How does a binder grip a surface where charged and greasy side chains lie next to each other? Acidic groups need polar partners to replace the water they lose on binding, while hydrocarbon side chains need a close nonpolar fit. This site, on an SMI1/KNR4 family protein from Flavobacterium, has both kinds along one helix, with a largely polar loop beside it. The binder is a nanobody of 117 residues.

Target sequence: MINIEDSERRLPDNSIVQFEKKWNILLPNNYKVFLNKFNGGIIYDYHPFLNSFNSLVYNENNSLLDDTYEIYCFINKDIEKEFLPIGATHNNNPITLCLKAGKNYGKVIVFYFDRDQEPEIIADSLEALLGVKSMDEI

Starting nanobody: QVQLQESGGGLVQAGGSLRLSCAASGSTSGISLMGWYRQAPGKQRELVAVIAGQITYIADSVKGRFTISRDNAKNTVYLQMDSLRPEDTAVYYCNAKVRGEVLEEYWGQGTQVTVSS

Computed backbone of the complex, before any changes:
């Protein structure tokens, strides 16, 4: 498993439900487990893509998921709302969890805004991105 | 509570530049997103620019002419307005969002920008 540091405080009860209601989406169970264990965080060790994860509620060390979602998907509309920007690369490109029904559901996709490059699938699942076989391992 | 104070508005000729500042005071550590809105007489208030961390948005109508930036040490957000046009004439409002367990939204009093031809 990748080493995640500087996560925010543990989420208050119902924080995920409130997020889902606000944005009218359903988060996958694996991501909910992840958020309850690691509310955001930074990857200081080398990773070819992943620099950080966004947090809910608290933002002492991390960008808020609410802000990144609002900016990328609703204000800019550069990314469809089904691509949840759960983190960022070292060059601050959004790393998204695909919530779009179909073959890419649950895949991790980077959108590039610092260069002319198509979005890239960087992991087949959140578990693969983290380097675990199941969320029970975190 | 957060208090927002805008400054830097005024009268400028078309093609000129202005730099708006919005200084935040009070309980500023929880501010996640700041931005600029504008309202011309008889129109609805419209979003001009927002900034959260390193992520920015600039409205299409001013893209390439306006830039938003933030000085965290001063708790201040700036709107650099270049190549100003008469249609940029409006009251410019600073906005801040604090996203704790409850979303709180704060507004400045506004600063007038008038662009003469």
């Amino acid at each position: 498993m990748i080493n995640i540091e500087d996560s925010e405080r543990r989420l208050p009860d119902n924080s995920i439900v409130q997020f889902e209601k606000k944005w009218n989406i359903l988060l996958p169970n694996n991501y909910k487990v992840f958020l309850n264990k690691f509310n955001g965080g930074i990857i200081y060790d080398y990773h070819p893509f992943l620099n950080s994860f966004n947090s809910l509620v608290y933002n002492e060390n991390n960008s808020l998921l609410d802000d990144t979602y609002e900016i990328y998907c609703f204000i800019n509309k550069d990314i469809e709302k089904e691509f949840l920007p759960i983190g960022a690369t070292h060059n601050n490109n959004p790393i998204t969890l695909c919530l779009k029904a179909g073959k890419n559901y649950g895949k991790v996709i980077v959108f590039y805004f610092d260069r002319d490059q198509e979005p890239e699938i960087i992991a087949d699942s959140l578990e693969a991105l983290l380097g675990v076989k199941s969320m029970d391992e975190i | 509570q957060v208090q927002l104070q805008e400054s830097g508005g005024g009268l400028v000729q078309a093609g000129g530049s202005l730099r708006l500042s919005c200084a935040a005071s009070g309980s500023t550590s929880g501010i996640s997103l700041m931005g600029w809105y504008r309202q011309a007489p008889g129109k609805q208030r419209e979003l001009v620019a927002v900034i959260a961390g390193q992520i920015t948005y600039i409205a299409d109508s001013v893209k390439g002419r306006f830039t938003i930036s933030r000085d965290n040490a001063k708790n201040t957000v700036y709107l650099q307005m270049d190549s100003l046009r008469p249609e940029d004439t409006a009251v410019y409002y600073c906005n801040a969002k604090v996203r704790g367990e409850v979303l709180e939204e704060y507004w400045g009093q506004g600063t007038q920008v008038t662009v003469s031809s």

Every structure and binding outcome here is a computer prediction, and none has been measured. Residues are numbered sequentially along each chain, not by an antibody numbering scheme.

In the starting model, the nanobody's CDR1 and CDR3 loops gather around the target's L64, D66, D67 and E70. CDR2 and the framework residue L47 cover the helix from the target's D67 to I75. Each mutant carries one replacement and is compared with the incumbent, the best design up to that point.

What does A52T do in CDR2? The nanobody's A52 rests against the target's D67, and threonine adds a hydroxyl and a methyl group.

Result: Predicted binding is about the same. T52 still lies against D67, now hydrogen-bonds to it, and makes a backbone hydrogen bond with the target's S63. Nearby, the nanobody's I55 loses the target's T68 and I71, while its Y57 trades I75 for I71 and gains a hydrogen bond to N76. The gains and losses may simply cancel, and the starting design remains the incumbent.

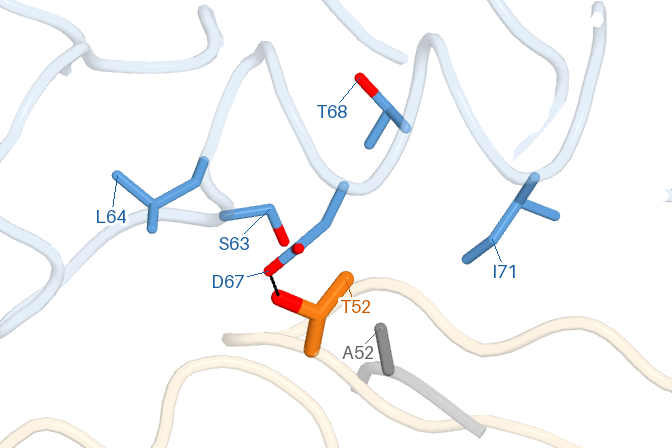
A52T near the target's S63, D67 and I71, with the old side chain in gray, the new one in orange and target residues in blue. These views use one predicted model apiece and draw its polar contacts as dashes; the discussion ignores those that don't recur across predictions.

How does Q54K fare? Q54, also in the nanobody's CDR2, only grazes the target's N92, and lysine gives the position a positive charge.

Result: There is no appreciable change in predicted binding, and the replacement is not kept. K54 reaches N92 just as faintly and forms no salt bridge, so its charge probably has little to act on.

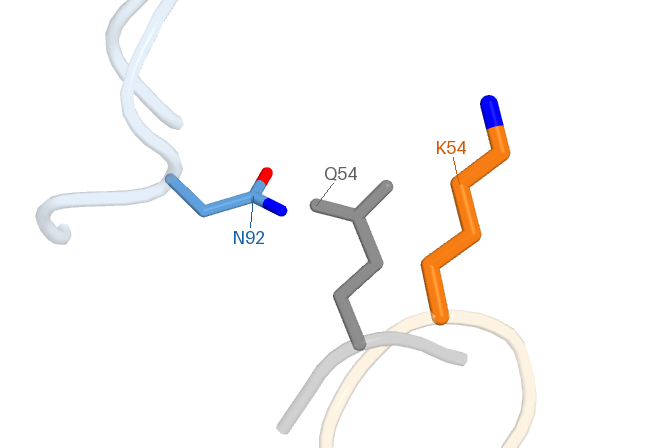
Q54K beside the target's N92.

What follows from Y57P? The nanobody's Y57, in CDR2, lays its ring against the target's I75 and N76.

Result: Predicted binding is far weaker, and the mutant cannot be placed reliably on the target. Proline lacks the broad aromatic face that covers the end of the helix. It also restricts the backbone and removes an amide hydrogen, so lost contact and a distorted CDR2 are both plausible causes.

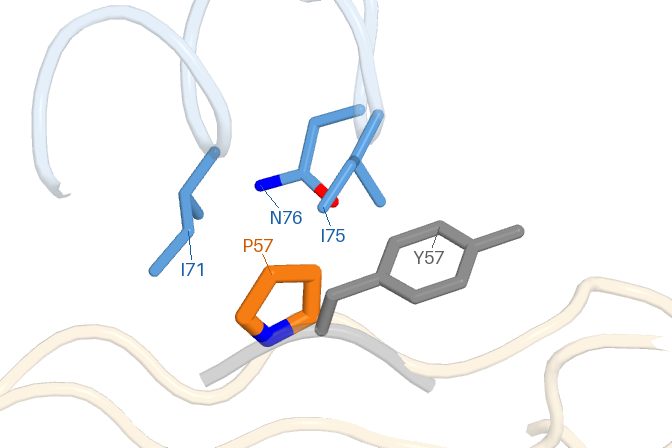
Y57P laid onto the earlier design's pose, with the target's I71, I75 and N76.

What is the effect of L33S in CDR1? The nanobody's L33 leans on the target's D67 and I71, and serine is much smaller and polar.

Result: The mutant roughly matches the incumbent in predicted binding and does not displace it. S33 only brushes D67. In CDR2, A52 and Q54 gain backbone hydrogen bonds with the target's S63, I55 loses the target's Y72, and Y57 shifts from the target's I75 to I71. The leucine's contacts appear dispensable, perhaps because CDR2 adjusts to compensate.

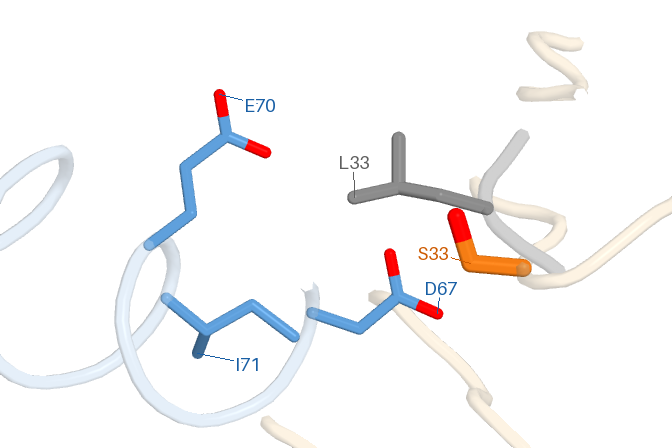
L33S facing the target's D67, E70 and I71.

What about L33N? The same leucine, lying against the target's D67 and I71, becomes an amide of similar size.

Result: This time predicted binding is much weaker, with no dependable bound arrangement. Loss of hydrophobic contact cannot be the whole reason, since serine is tolerated. One possibility is that asparagine pushes a polar group into a space where it finds no suitable partner, whereas serine is short enough to stay clear.

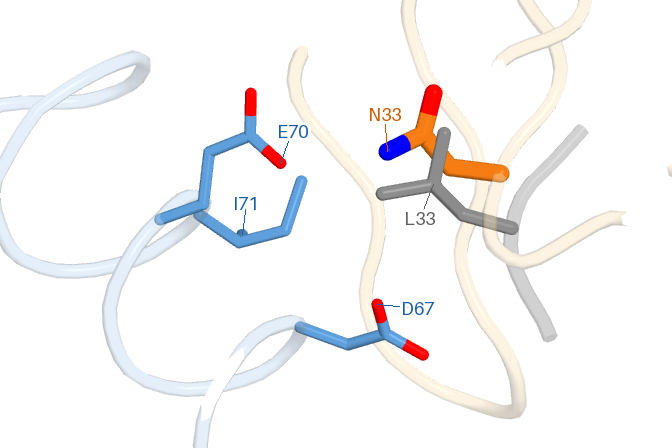
L33N with the target's D67, E70 and I71.

How does the interface respond to V50F? The nanobody's V50, in CDR2, sits against the target's I71. Phenylalanine is also nonpolar but considerably larger.

Result: Far weaker binding is predicted, and the model settles on no trustworthy complex. Valine already reaches I71, so a rigid ring probably has too little room and holds the surfaces apart. Matching hydrophobic character does not guarantee a match in shape.

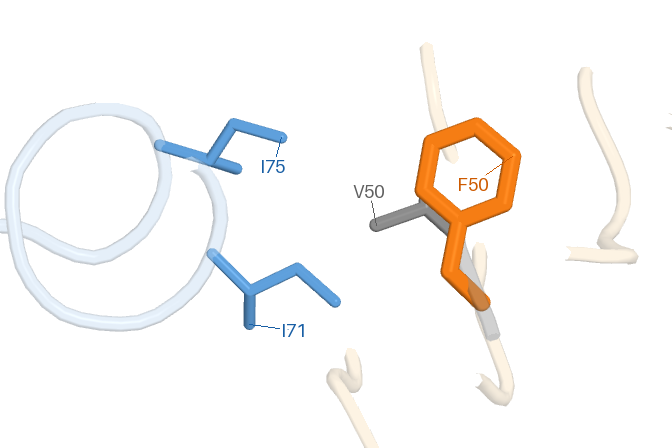
V50F near the target's I71 and I75.

What does S32K do in CDR1? The nanobody's S32 touches the target's L64 and hydrogen-bonds to D67. Lysine puts a long, positive side chain near that acid.

Result: Predicted binding becomes much weaker, and the mutant's position on the target is uncertain. Serine bonds to D67 from close range. Lysine probably overshoots the carboxylate and crowds its neighbours, giving up the hydrogen bond without a well-placed salt bridge in return.

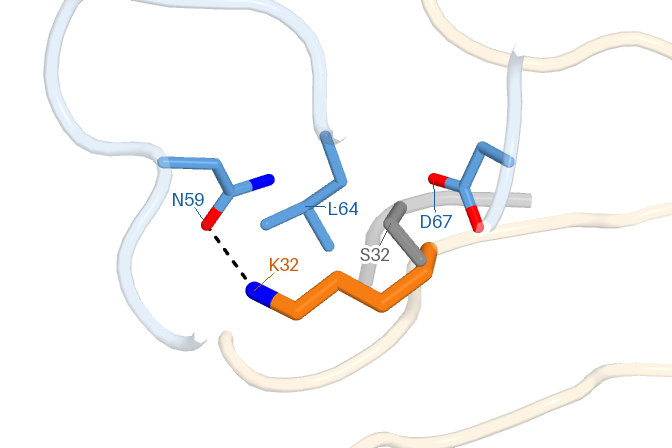
A close-up of S32K with the target's N59, L64 and D67.

How does A52S compare with the incumbent? The CDR2 alanine that rests on the target's D67 receives a hydroxyl without threonine's extra methyl.

Result: Predicted binding stays about level, so alanine stays too. The nanobody's new serine keeps the contact with D67 and adds a hydrogen bond, while its L33 loses touch with that same aspartate. As with threonine, the new bond brings no net gain, possibly because it is offset by lost packing.

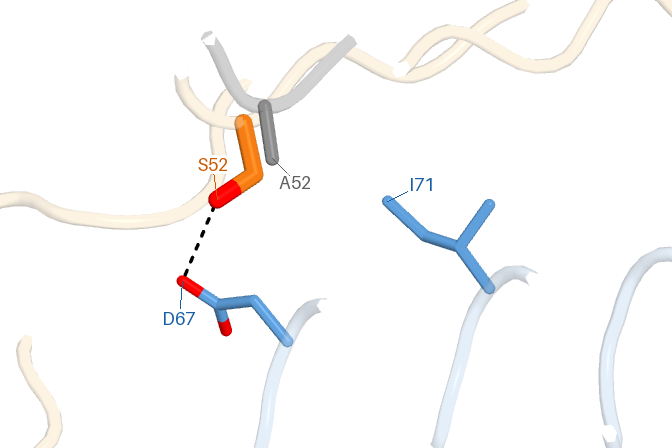
A52S beside the target's D67 and I71.

What happens with R99Y in CDR3? The nanobody's R99 lies along the target's L64, D66 and D67 and forms salt bridges with D67 and E70. It also sits near the target's K22, which shares its positive charge.

Result: Predicted binding is weaker, and no reliable binding geometry emerges. Tyrosine would remove any repulsion from K22, but it cannot form salt bridges. Pairing with the acids seems to be worth more than that relief.

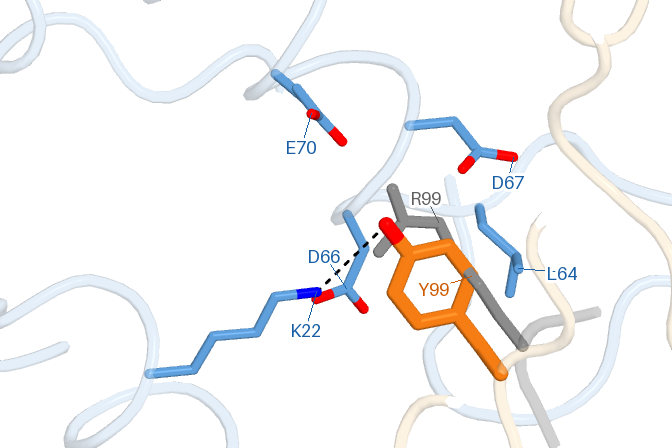
R99Y among the target's K22, L64, D66, D67 and E70.

What comes of G30L? G30, in the nanobody's CDR1, makes only glancing contact with the target's N59, and leucine adds a branched hydrophobic side chain.

Result: The mutant is predicted to bind more weakly, and its placement is unclear. So faint a contact does not explain the loss. Glycine can adopt backbone angles that are difficult for other residues, and CDR1 may depend on that freedom.

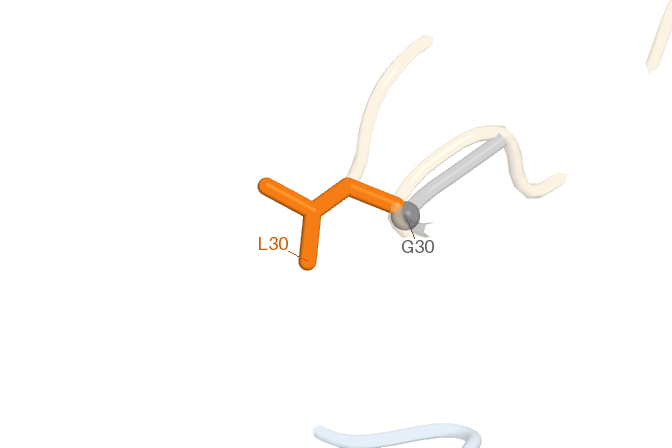
G30L laid onto the earlier design's pose, with no target residue close enough to be drawn.

How does R99K fare? The nanobody's R99, which bridges to the target's D67 and E70 and lies along L64 and D66, changes its guanidinium group for an amine of the same charge.

Result: Predicted binding is far weaker, a larger setback than with tyrosine, and the model finds no convincing fit. Charge alone is evidently insufficient. Arginine's flat, broad tip can spread hydrogen bonds across neighbouring acids while lying against the surface. Lysine may manage neither task well, yet it would still face repulsion from the target's K22.

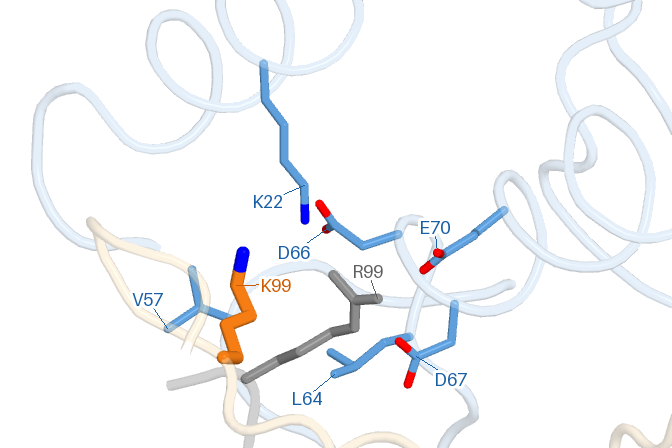
R99K with the target's K22, L64, D66, D67 and E70.

What does G53R do in CDR2? The nanobody's G53 has no consistent contact with the target, and arginine is long, positive and rich in hydrogen-bond donors.

Result: Predicted binding is stronger, and this mutant becomes the incumbent. R53 reaches the target's polar loop, hydrogen-bonding to the backbone of N59, E60 and N62 and resting against N62 and S63. Backbone carbonyls are good acceptors for arginine, so this new anchor is the likely source of the gain. It appears to outweigh some loosening on the helix, where the nanobody's L33 loses its packing with D67 and I71, and A52 with D67.

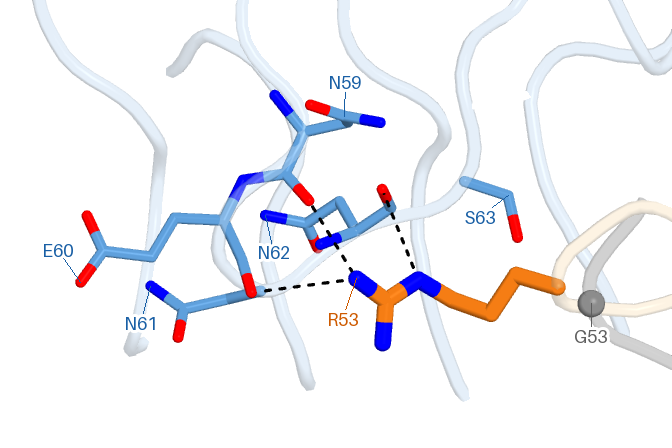
G53R beside the target's loop residues N59, E60, N61, N62 and S63.

What does R99Y do with R53 in place? In this incumbent, the nanobody's R99 still forms salt bridges with the target's D67 and E70, touches L64 and D66, and lies near K22.

Result: Weaker binding is again predicted, so R99 is retained. Here the new contacts can be seen. Y99 keeps L64 and D66 and hydrogen-bonds to E70, but the salt bridges are gone. Elsewhere the nanobody's A52 regains the target's D67, and L47 loses I75. A neutral hydrogen bond seems a poor substitute for arginine's charged pairing.

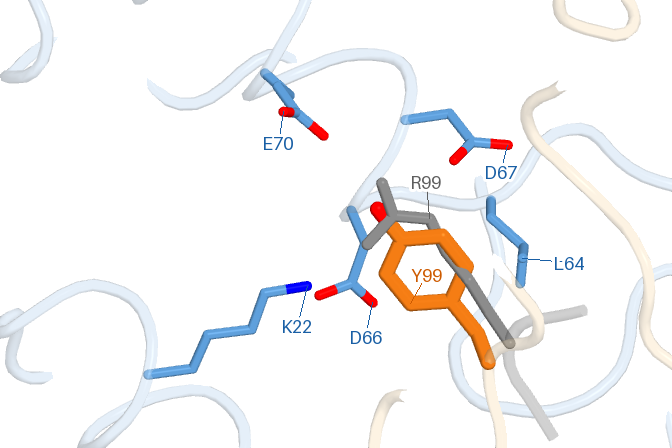
R99Y in the R53 design, with the target's K22, L64, D66, D67 and E70.

How does A52T behave next to R53? In this incumbent the nanobody's A52 makes only light contact with the target's D67 and I71.

Result: The mutant has stronger predicted binding and takes over as incumbent, carrying both T52 and R53. T52 itself touches D67 and I71 just as lightly, but the nanobody's L33 packs against D67 again. These contacts explain little, though the branched threonine may help settle the surrounding loops. A replacement that makes no difference in the starting design can matter once its neighbour changes.

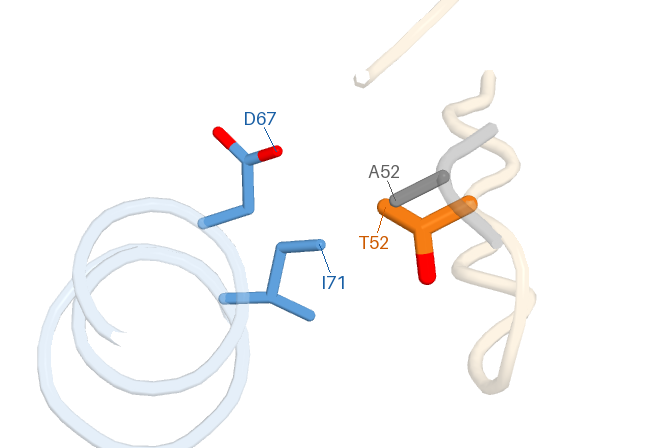
A52T in the R53 design, near the target's D67 and I71.

What does S32K do alongside T52 and R53? The nanobody's S32 still touches the target's L64 and hydrogen-bonds to D67.

Result: Predicted binding is far weaker once more, with no credible bound arrangement, and serine stays. The CDR2 changes do not rescue lysine, which supports the idea of a local problem of size and reach.

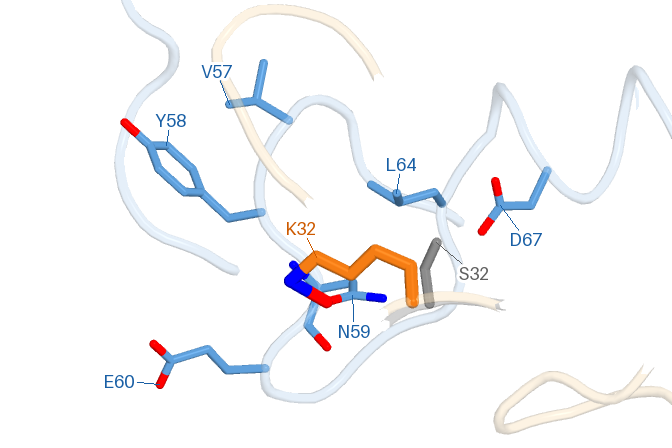
S32K in the T52 and R53 design, with target residues including N59, E60, L64 and D67.

The best design overall carries G53R and A52T. Its predicted binding is far stronger than that of the starting nanobody, and its interface is modelled with confidence.

Final nanobody: QVQLQESGGGLVQAGGSLRLSCAASGSTSGISLMGWYRQAPGKQRELVAVITRQITYIADSVKGRFTISRDNAKNTVYLQMDSLRPEDTAVYYCNAKVRGEVLEEYWGQGTQVTVSS

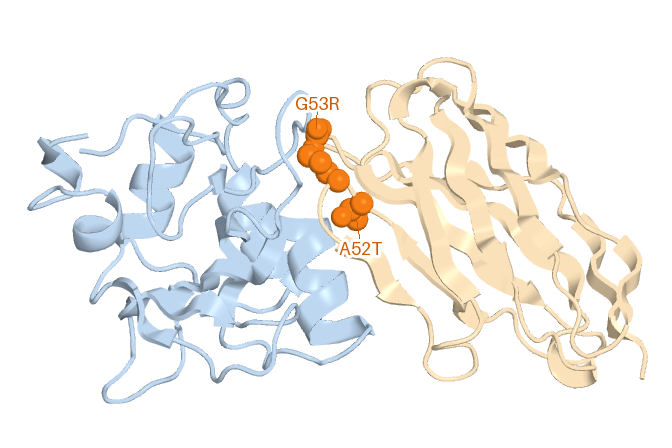
The final complex, with the target in pale blue, the nanobody in pale orange and the side chains that differ from the start as orange spheres.

For the target's acidic patch, the predictions favor a short hydrogen-bond donor at nanobody position 32, where serine meets D67, and arginine at 99, bridging D67 and E70. The nanobody's K97 also pairs with E70, though it is never varied.

Along the hydrophobic stretch of the helix, they favor a compact side chain at nanobody position 50 against the target's I71, and tyrosine at 57 against I75 and N76. The nanobody's L47 and I55, both untested, complete this cover, with L47 on I75 and I55 on T68, I71 and Y72.

For the polar loop, they favor arginine at nanobody position 53, helped by threonine at 52. In the final model R53 hydrogen-bonds to the backbone of the target's N59 and lies against N61 and N62. In the starting design, nanobody position 33 also accepts serine, and 54 accepts lysine.

The replacements to avoid in the nanobody, by these predictions, are leucine at 30, lysine at 32, asparagine at 33, phenylalanine at 50, proline at 57, and tyrosine or lysine at 99. Throughout the site, a side chain's shape and reach appear to matter as much as its charge or hydrophobicity.